The target is NrdI from Bacillota, a flavoprotein that helps assemble the metal cofactor of class Ib ribonucleotide reductase. Its site spans two helices and the strand and loops between them, combining small and branched nonpolar side chains with several charged ones.

Target sequence: MIKRRDENMLVVFYSETGNVATFVEKTGLETFEVVTGDETIDQPFVVVTPTTGDGEAPYELTLFLDEHKDYIRGVAASGDLAWGDSYGAAARVIAEEYDVPVIHVFELEGTDEDVTTFVDAVKAL

Starting nanobody: DVQLVESGGGSVQAGGSLRLSCAASGKTFVIKMRGWFRQAPGKEREGVAAGNTDSGRTYYADSVKGRFTVSLDNAENTVYLQMNSLKPEDTALYYCAAALVAFDDWYTRTDYAYWGQGTQVTVSS

Folding the sequences together gives this model.
Amino acid sequence: MIKRRDENMLVVFYSETGNVATFVEKTGLETFEVVTGDETIDQPFVVVTPTTGDGEAPYELTLFLDEHKDYIRGVAASGDLAWGDSYGAAARVIAEEYDVPVIHVFELEGTDEDVTTFVDAVKAL
Amino acid sequence: DVQLVESGGGSVQAGGSLRLSCAASGKTFVIKMRGWFRQAPGKEREGVAAGNTDSGRTYYADSVKGRFTVSLDNAENTVYLQMNSLKPEDTALYYCAAALVAFDDWYTRTDYAYWGQGTQVTVSS
Repeated sequence: MIKRRDENMLVVFYSETGNVATFVEKTGLETFEVVTGDETIDQPFVVVTPTTGDGEAPYELTLFLDEHKDYIRGVAASGDLAWGDSYGAAARVIAEEYDVPVIHVFELEGTDEDVTTFVDAVKAL
Repeated sequence: DVQLVESGGGSVQAGGSLRLSCAASGKTFVIKMRGWFRQAPGKEREGVAAGNTDSGRTYYADSVKGRFTVSLDNAENTVYLQMNSLKPEDTALYYCAAALVAFDDWYTRTDYAYWGQGTQVTVSS
């Protein structure tokens, strides 16, 4: 059986306001929602996070990521341009903490172009 | 699935010039930013210059403005760094890098997903 890399890449996400959930649904990729941070998986993934008001990643997501460091392959973030310099900052925080690339940053639920760009970036990993 | 290869390093006297090249291969259509970084012994890797592959906008560290010029040849998937008026302080291992997201604060190494092996530039007094 031939295993394809893009068929195995999981999108792990946390969603506060529904924006990230809407975005990842549009990708058509397999998704996994972090709710408490106690969840476990044993396969590679990219993570999509909202950005909090201080530019941080959500607490529950950080709990989950700390237990899955070796599986993280890249990070994307949703932001709100109205918050200025905090836009997408959570992705850069995660990228630095876990030494993984930022693969995409988008506003709110993202556009169709954001979805296409994200999927292309995931396939290049 | 993107590979970067630098060339053009070497030794030169202060006041001299060198031109670095960085060829990209693989899934190069995902690259949004081409950057040049450098690392001197005992120092952190720092941003030197970068170019946005879509807009053509270029960025420079204050220490190299007016002396270095980055240029992009998207048709050949190659970025160049023309280094003029070289100083001993420019002595470093120079890396090219590629990012999947183009941030205006172009100098953050964790935004860059792909890196070359480095090419040595040595500037003697």

All structures and outcomes described here are computed, and no affinity measurement supports them. Residues are numbered sequentially along each chain, without an antibody scheme. Each mutant is built on and compared with the baseline, the best design so far.

The first mutant, K32R, is inferior by the score. The binder's Lys32, in CDR1, has no lasting contact with the target, and the arginine version cannot be placed reliably. The charge is conserved, and the contacts do not explain the loss.

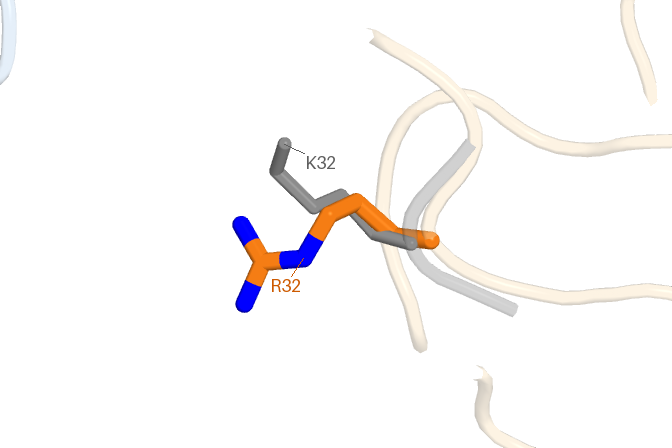
K32R, with no target residue near enough to draw; close-ups show the old side chain in gray, the new in orange and target residues in blue. Throughout, dashed lines are the polar contacts of just the one model drawn; some don't hold up in repeat predictions, and the text doesn't count them.

Combining F103Y and D111G in CDR3 is predicted to impair binding. Phe103 rests against the target's Arg92, Val102 and Val105, while the binder's Asp111 forms a salt bridge with that arginine. The mutant's binding mode is uncertain; either the added hydroxyl or the lost carboxylate could be responsible.

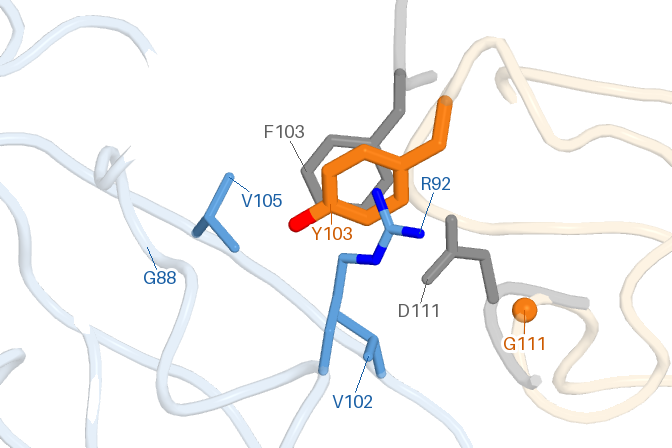
F103Y and D111G with target Gly88, Arg92, Val102 and Val105.

With K27T and L100I, the modelled interface deteriorates. Lys27 in CDR1 hydrogen-bonds to the backbone of target Lys123 and touches Ala124; Leu100 in CDR3 lies against target Ile103. No dependable complex emerges. Threonine's shorter reach or isoleucine's different branching may matter, but neither is tested alone.

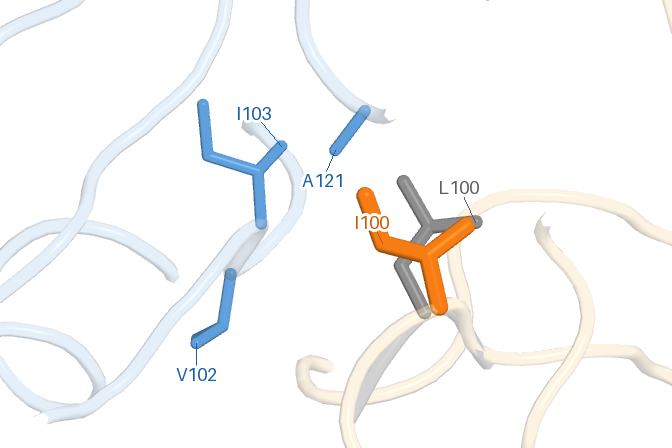
L100I laid onto the baseline pose, with target Val102, Ile103 and Ala121.

F103H is computed to be unfavorable, and the nanobody's position becomes uncertain. Histidine is smaller and more polar than phenylalanine, so it probably makes a poorer partner for the target's Val102, Val105 and Arg92.

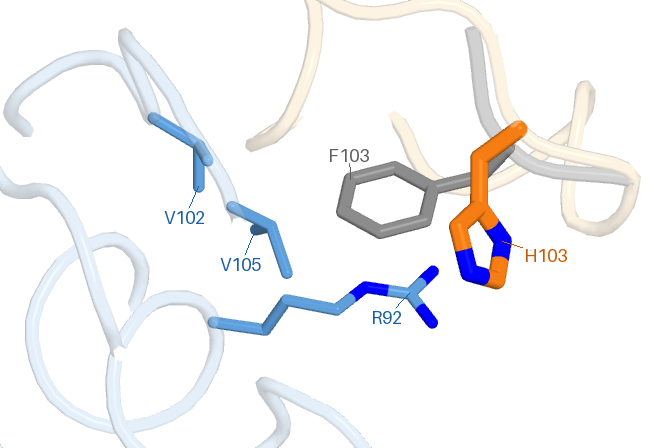
F103H laid onto the baseline pose, with target Arg92, Val102 and Val105.

T108Q is superior by the score and becomes the baseline. Thr108 in CDR3 hydrogen-bonds to target Arg92, whereas glutamine only grazes it. That bond appears dispensable, although the contacts leave the gain unexplained.

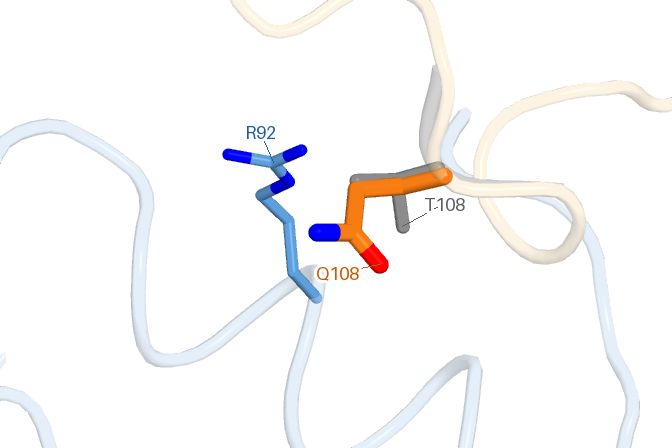
T108Q beside target Arg92.

V30M is predicted to impair binding severely. Val30 in CDR1 sits against Asp120 and Ala124 on a target helix, and the mutant has no reliable placement. The longer methionine may be hard to accommodate with the rest of this loop unchanged.

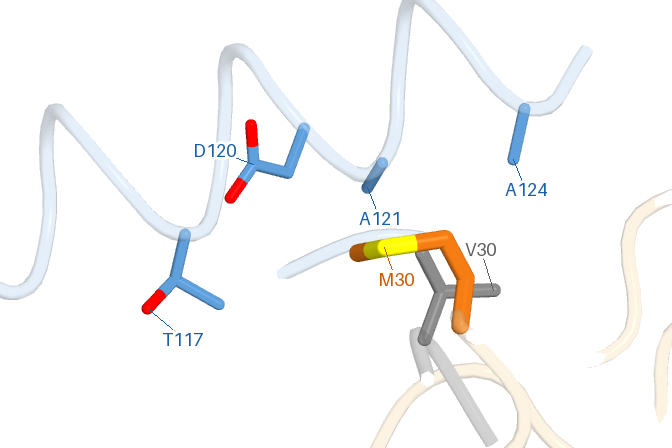
V30M with target Thr117, Asp120, Ala121 and Ala124.

L100R is far inferior by the score. Leucine offers target Ile103 a hydrocarbon surface, while arginine yields no convincing complex. A likely reason is the cost of drawing a charged group out of water into nonpolar surroundings.

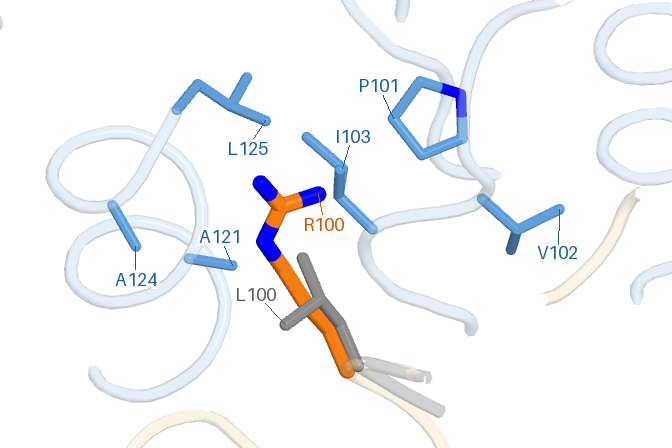
L100R laid onto the baseline pose, with target residues including Ile103, Ala121 and Leu125.

The pair V30K and Y114S is computed to be strongly unfavorable. It replaces the valine lying against target Asp120 and Ala124, along with the CDR3 tyrosine that hydrogen-bonds to that alanine's backbone. Both swaps could reduce the cover over this helix, but the new geometry is unresolved and their effects cannot be separated.

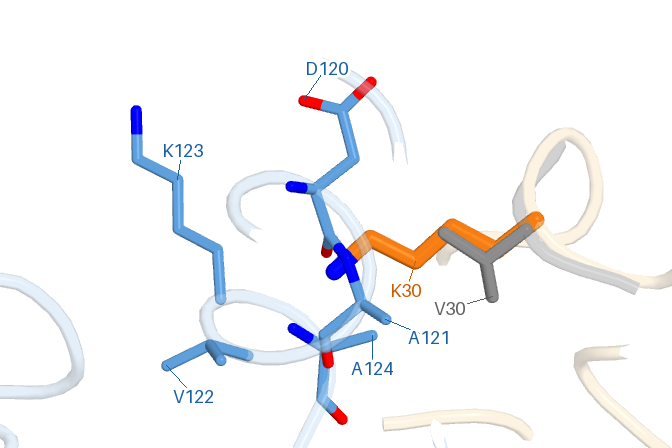
V30K laid onto the baseline pose, with target Asp120 through Ala124.

With F103Y alone, the modelled interface deteriorates sharply, leaving no trustworthy pose. Only a hydroxyl is added to the ring that meets target Arg92, Val102 and Val105. Together with the histidine result, this suggests a preference for a wholly nonpolar ring.

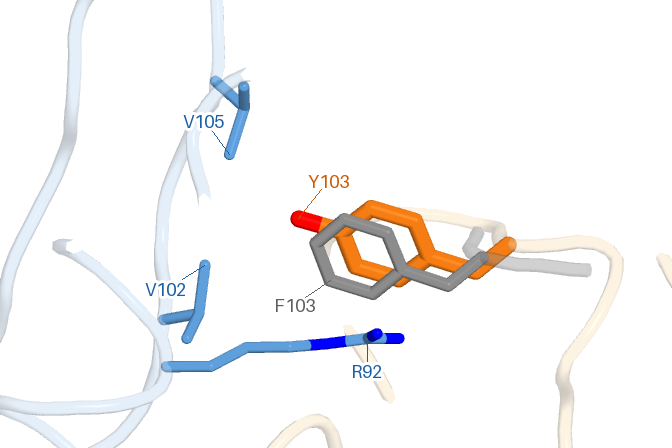
F103Y with target Arg92, Val102 and Val105.

F29Y together with V30M is predicted to improve binding, and both swaps enter the baseline. Where Phe29 simply touches target Asp120, tyrosine hydrogen-bonds to it, and the binder's Met30 extends over target Thr117, Asp120 and Ala121. Nearby, Lys27 of the binder leaves target Ala124 for a salt bridge with Asp120. CDR3 adjusts too: its Val101 exchanges target Ile103 for Val105, and its Phe103 loses target Val102. Since V30M alone is strongly unfavorable on the same baseline, the tyrosine seems to create a setting that accepts methionine. Whether methionine adds anything itself is unknown.

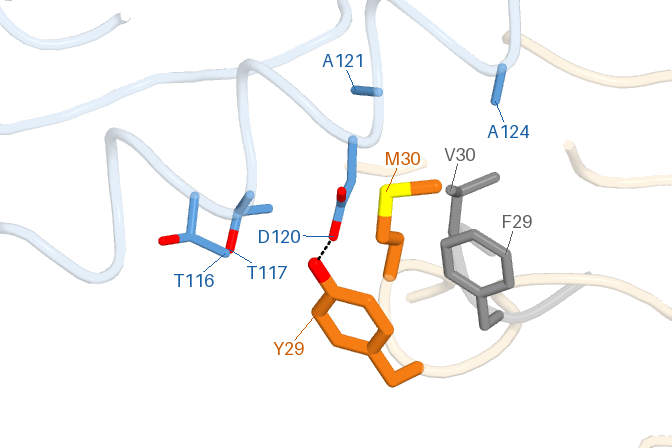
F29Y and V30M with target Thr116, Thr117, Asp120, Ala121 and Ala124.

The modelled interface improves greatly with Y114L, which is carried forward. At this stage Tyr114 hydrogen-bonds to the backbone of target Ala121 and leans on Ala124. Leucine gives up the bond but keeps the contact with Ala124, which the binder's framework residue Val2 now also reaches. A smaller aliphatic side chain may let the nanobody settle more closely around this alanine.

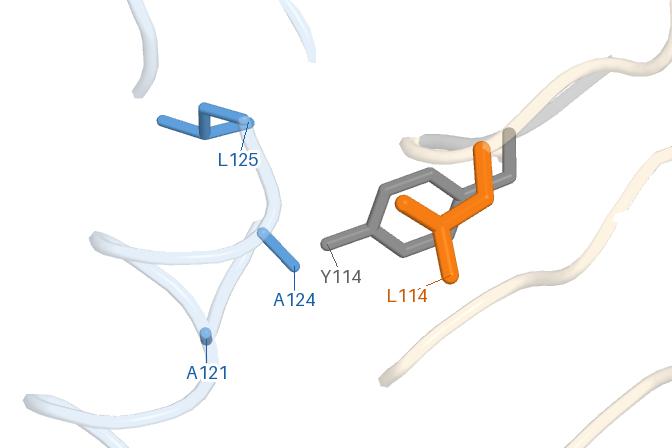
Y114L with target Ala121, Ala124 and Leu125.

The mutant carrying T110V and D111L is far inferior by the score. Thr110 in CDR3 nestles against target Ala95, Asp99 and Val100 and shares a backbone hydrogen bond with Val102. Valine touches target Ala95, Glu96 and Asp99 but lacks that bond. The binder's Leu111 only brushes target Arg92 and Val102, with no salt bridge, and the framework contact with target Ala124 disappears. Losing two polar links plausibly accounts for the decline, though each swap's share is unknown.

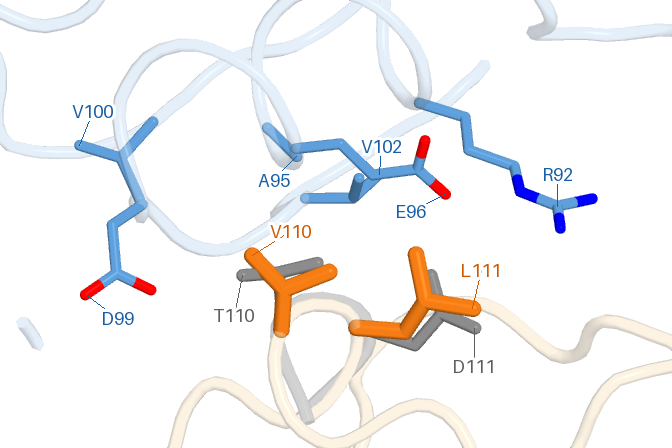
T110V and D111L with target Arg92, Ala95, Glu96, Asp99, Val100 and Val102.

Y29E is computed to be unfavorable. Tyrosine both touches and hydrogen-bonds to target Asp120, whereas glutamate finds no stable partner, and the binder's Val2 parts from target Ala124. A carboxylate cannot donate the bond and is probably repelled by the aspartate.

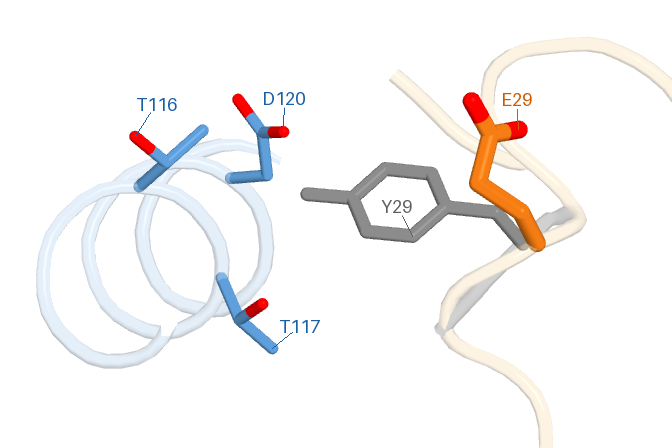
Y29E with target Thr116, Thr117 and Asp120.

Together, L100F and D111Y are predicted to impair binding greatly. Phenylalanine retains leucine's contacts with target Ile103 and Ala121. Tyrosine lies along target Arg92, Ala95 and Glu96 and hydrogen-bonds to the last, but the salt bridge is gone. The binder's Asp105 comes close to the like charge of target Glu96, its Thr110 loses the backbone bond, and its Met30 leaves target Ala121. The new contacts apparently cannot repay these losses.

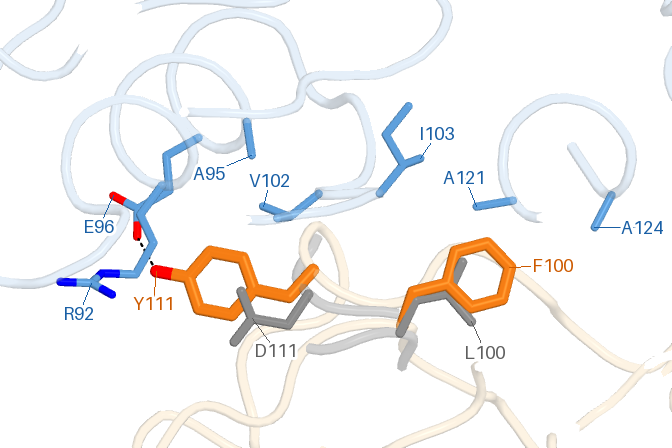
L100F and D111Y with target residues including Arg92, Glu96, Ile103 and Ala121.

Y29D is inferior by the score. Aspartate loses the tyrosine's hydrogen bond and contact with target Asp120 and makes no lasting replacement. Acids of two lengths behave alike, which points to their charge or the missing phenol ring as the cause.

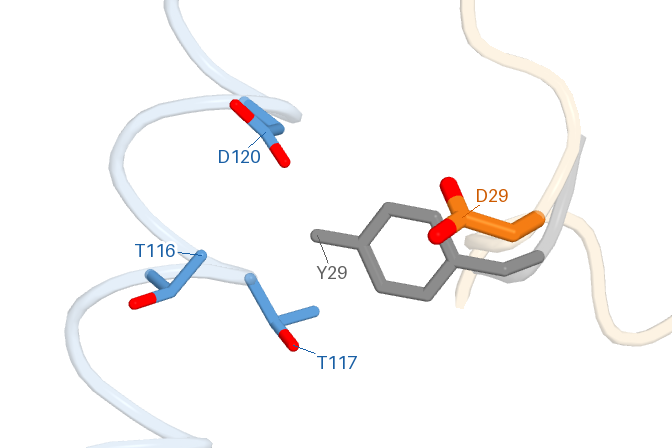
Y29D with target Thr116, Thr117 and Asp120.

With L100E and D105E, the modelled interface deteriorates markedly and no pose is dependable. The first swap puts a charge where leucine meets target Ile103 and Ala121; the second lengthens a CDR3 acid paired with target Arg92. Burying a charge would echo L100R, but a disturbed salt bridge may also contribute.

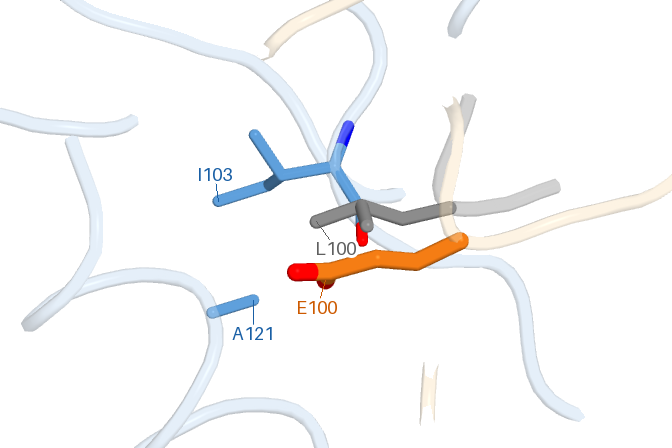
L100E laid onto the baseline pose, with target Ile103 and Ala121.

V101R with T110A is computed to be highly unfavorable, and the complex is poorly defined. The binder's Val101 lies against target Val102, His104 and Val105, where arginine may be too large and polar. Alanine at binder position 110 can still form backbone bonds but offers less surface to target Ala95, Asp99 and Val100. Either change could be costly.

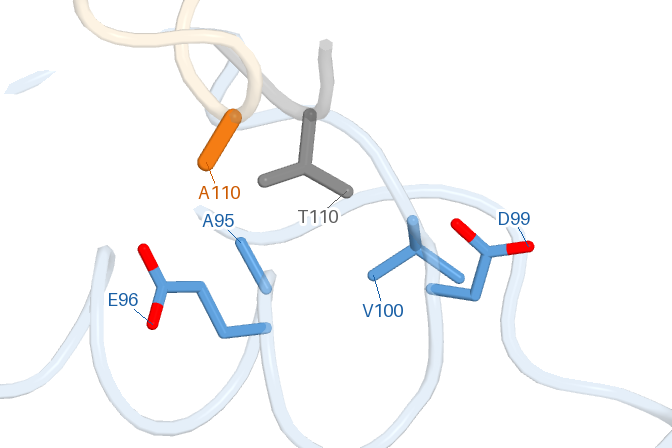
T110A with target Ala95, Glu96, Asp99 and Val100.

D111F alone is far inferior by the score. The ring contacts target Arg92, Ala95 and Glu96 in place of the salt bridge. The binder's Asp105 again approaches target Glu96, and its Thr110 loses both target Ala95 and the backbone bond to Val102. Although the binder's Phe103 regains that valine, replacing Asp111 is enough to cause a large loss, suggesting that the aspartate helps position the loop as well as pairing charges.

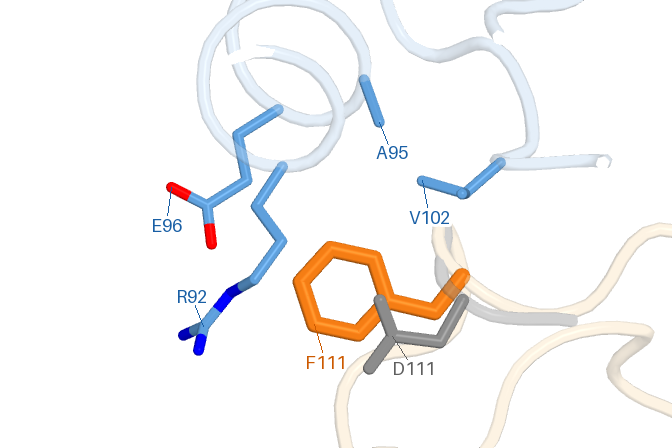
D111F with target Arg92, Ala95, Glu96 and Val102.

The best design overall carries F29Y, V30M, T108Q and Y114L. It is far superior to the start by the score, and its interface is predicted with confidence.

Final sequence: DVQLVESGGGSVQAGGSLRLSCAASGKTYMIKMRGWFRQAPGKEREGVAAGNTDSGRTYYADSVKGRFTVSLDNAENTVYLQMNSLKPEDTALYYCAAALVAFDDWYQRTDYALWGQGTQVTVSS

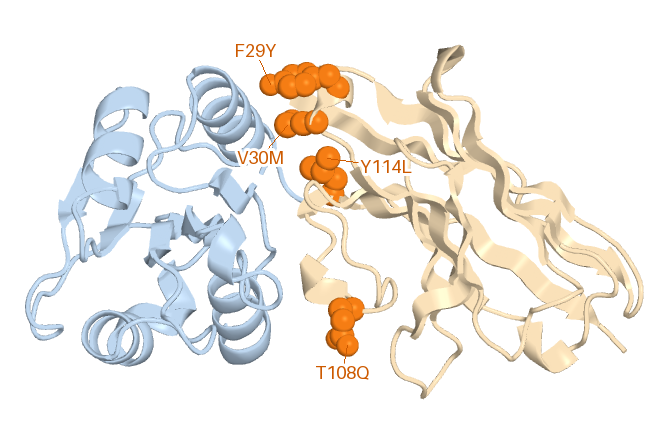
The whole final complex, with the target in pale blue, the binder in pale orange and the side chains that differ from the start as orange spheres.

The predictions favor a binder that complements the target's charges and covers its nonpolar surface with suitably sized side chains. Target Arg92 pairs with the binder's Asp105 and Asp111, and target Asp99 with the binder's Arg109, while the adjoining Thr110 bonds backbone to backbone with target Val102. Target Asp120 takes a positive charge from the binder's Lys27 and a hydrogen bond from its Tyr29, with methionine at position 30 favored only in that tyrosine's company. The binder's nonpolar contacts come from Leu100 against target Ile103 and Ala121, from its Val101 along the target strand, from its Phe103 against target Arg92, and from its Leu114 and Val2 around target Ala124. The hydrogen bonds from binder positions 108 and 114 appear expendable.

On the binder, the predictions disfavor acids at position 29, polar rings at 103 and bulky uncharged replacements for Asp111, even when these add contacts. They also disfavor charge at position 100, and possibly at 30 and 101, where the evidence comes only from paired swaps.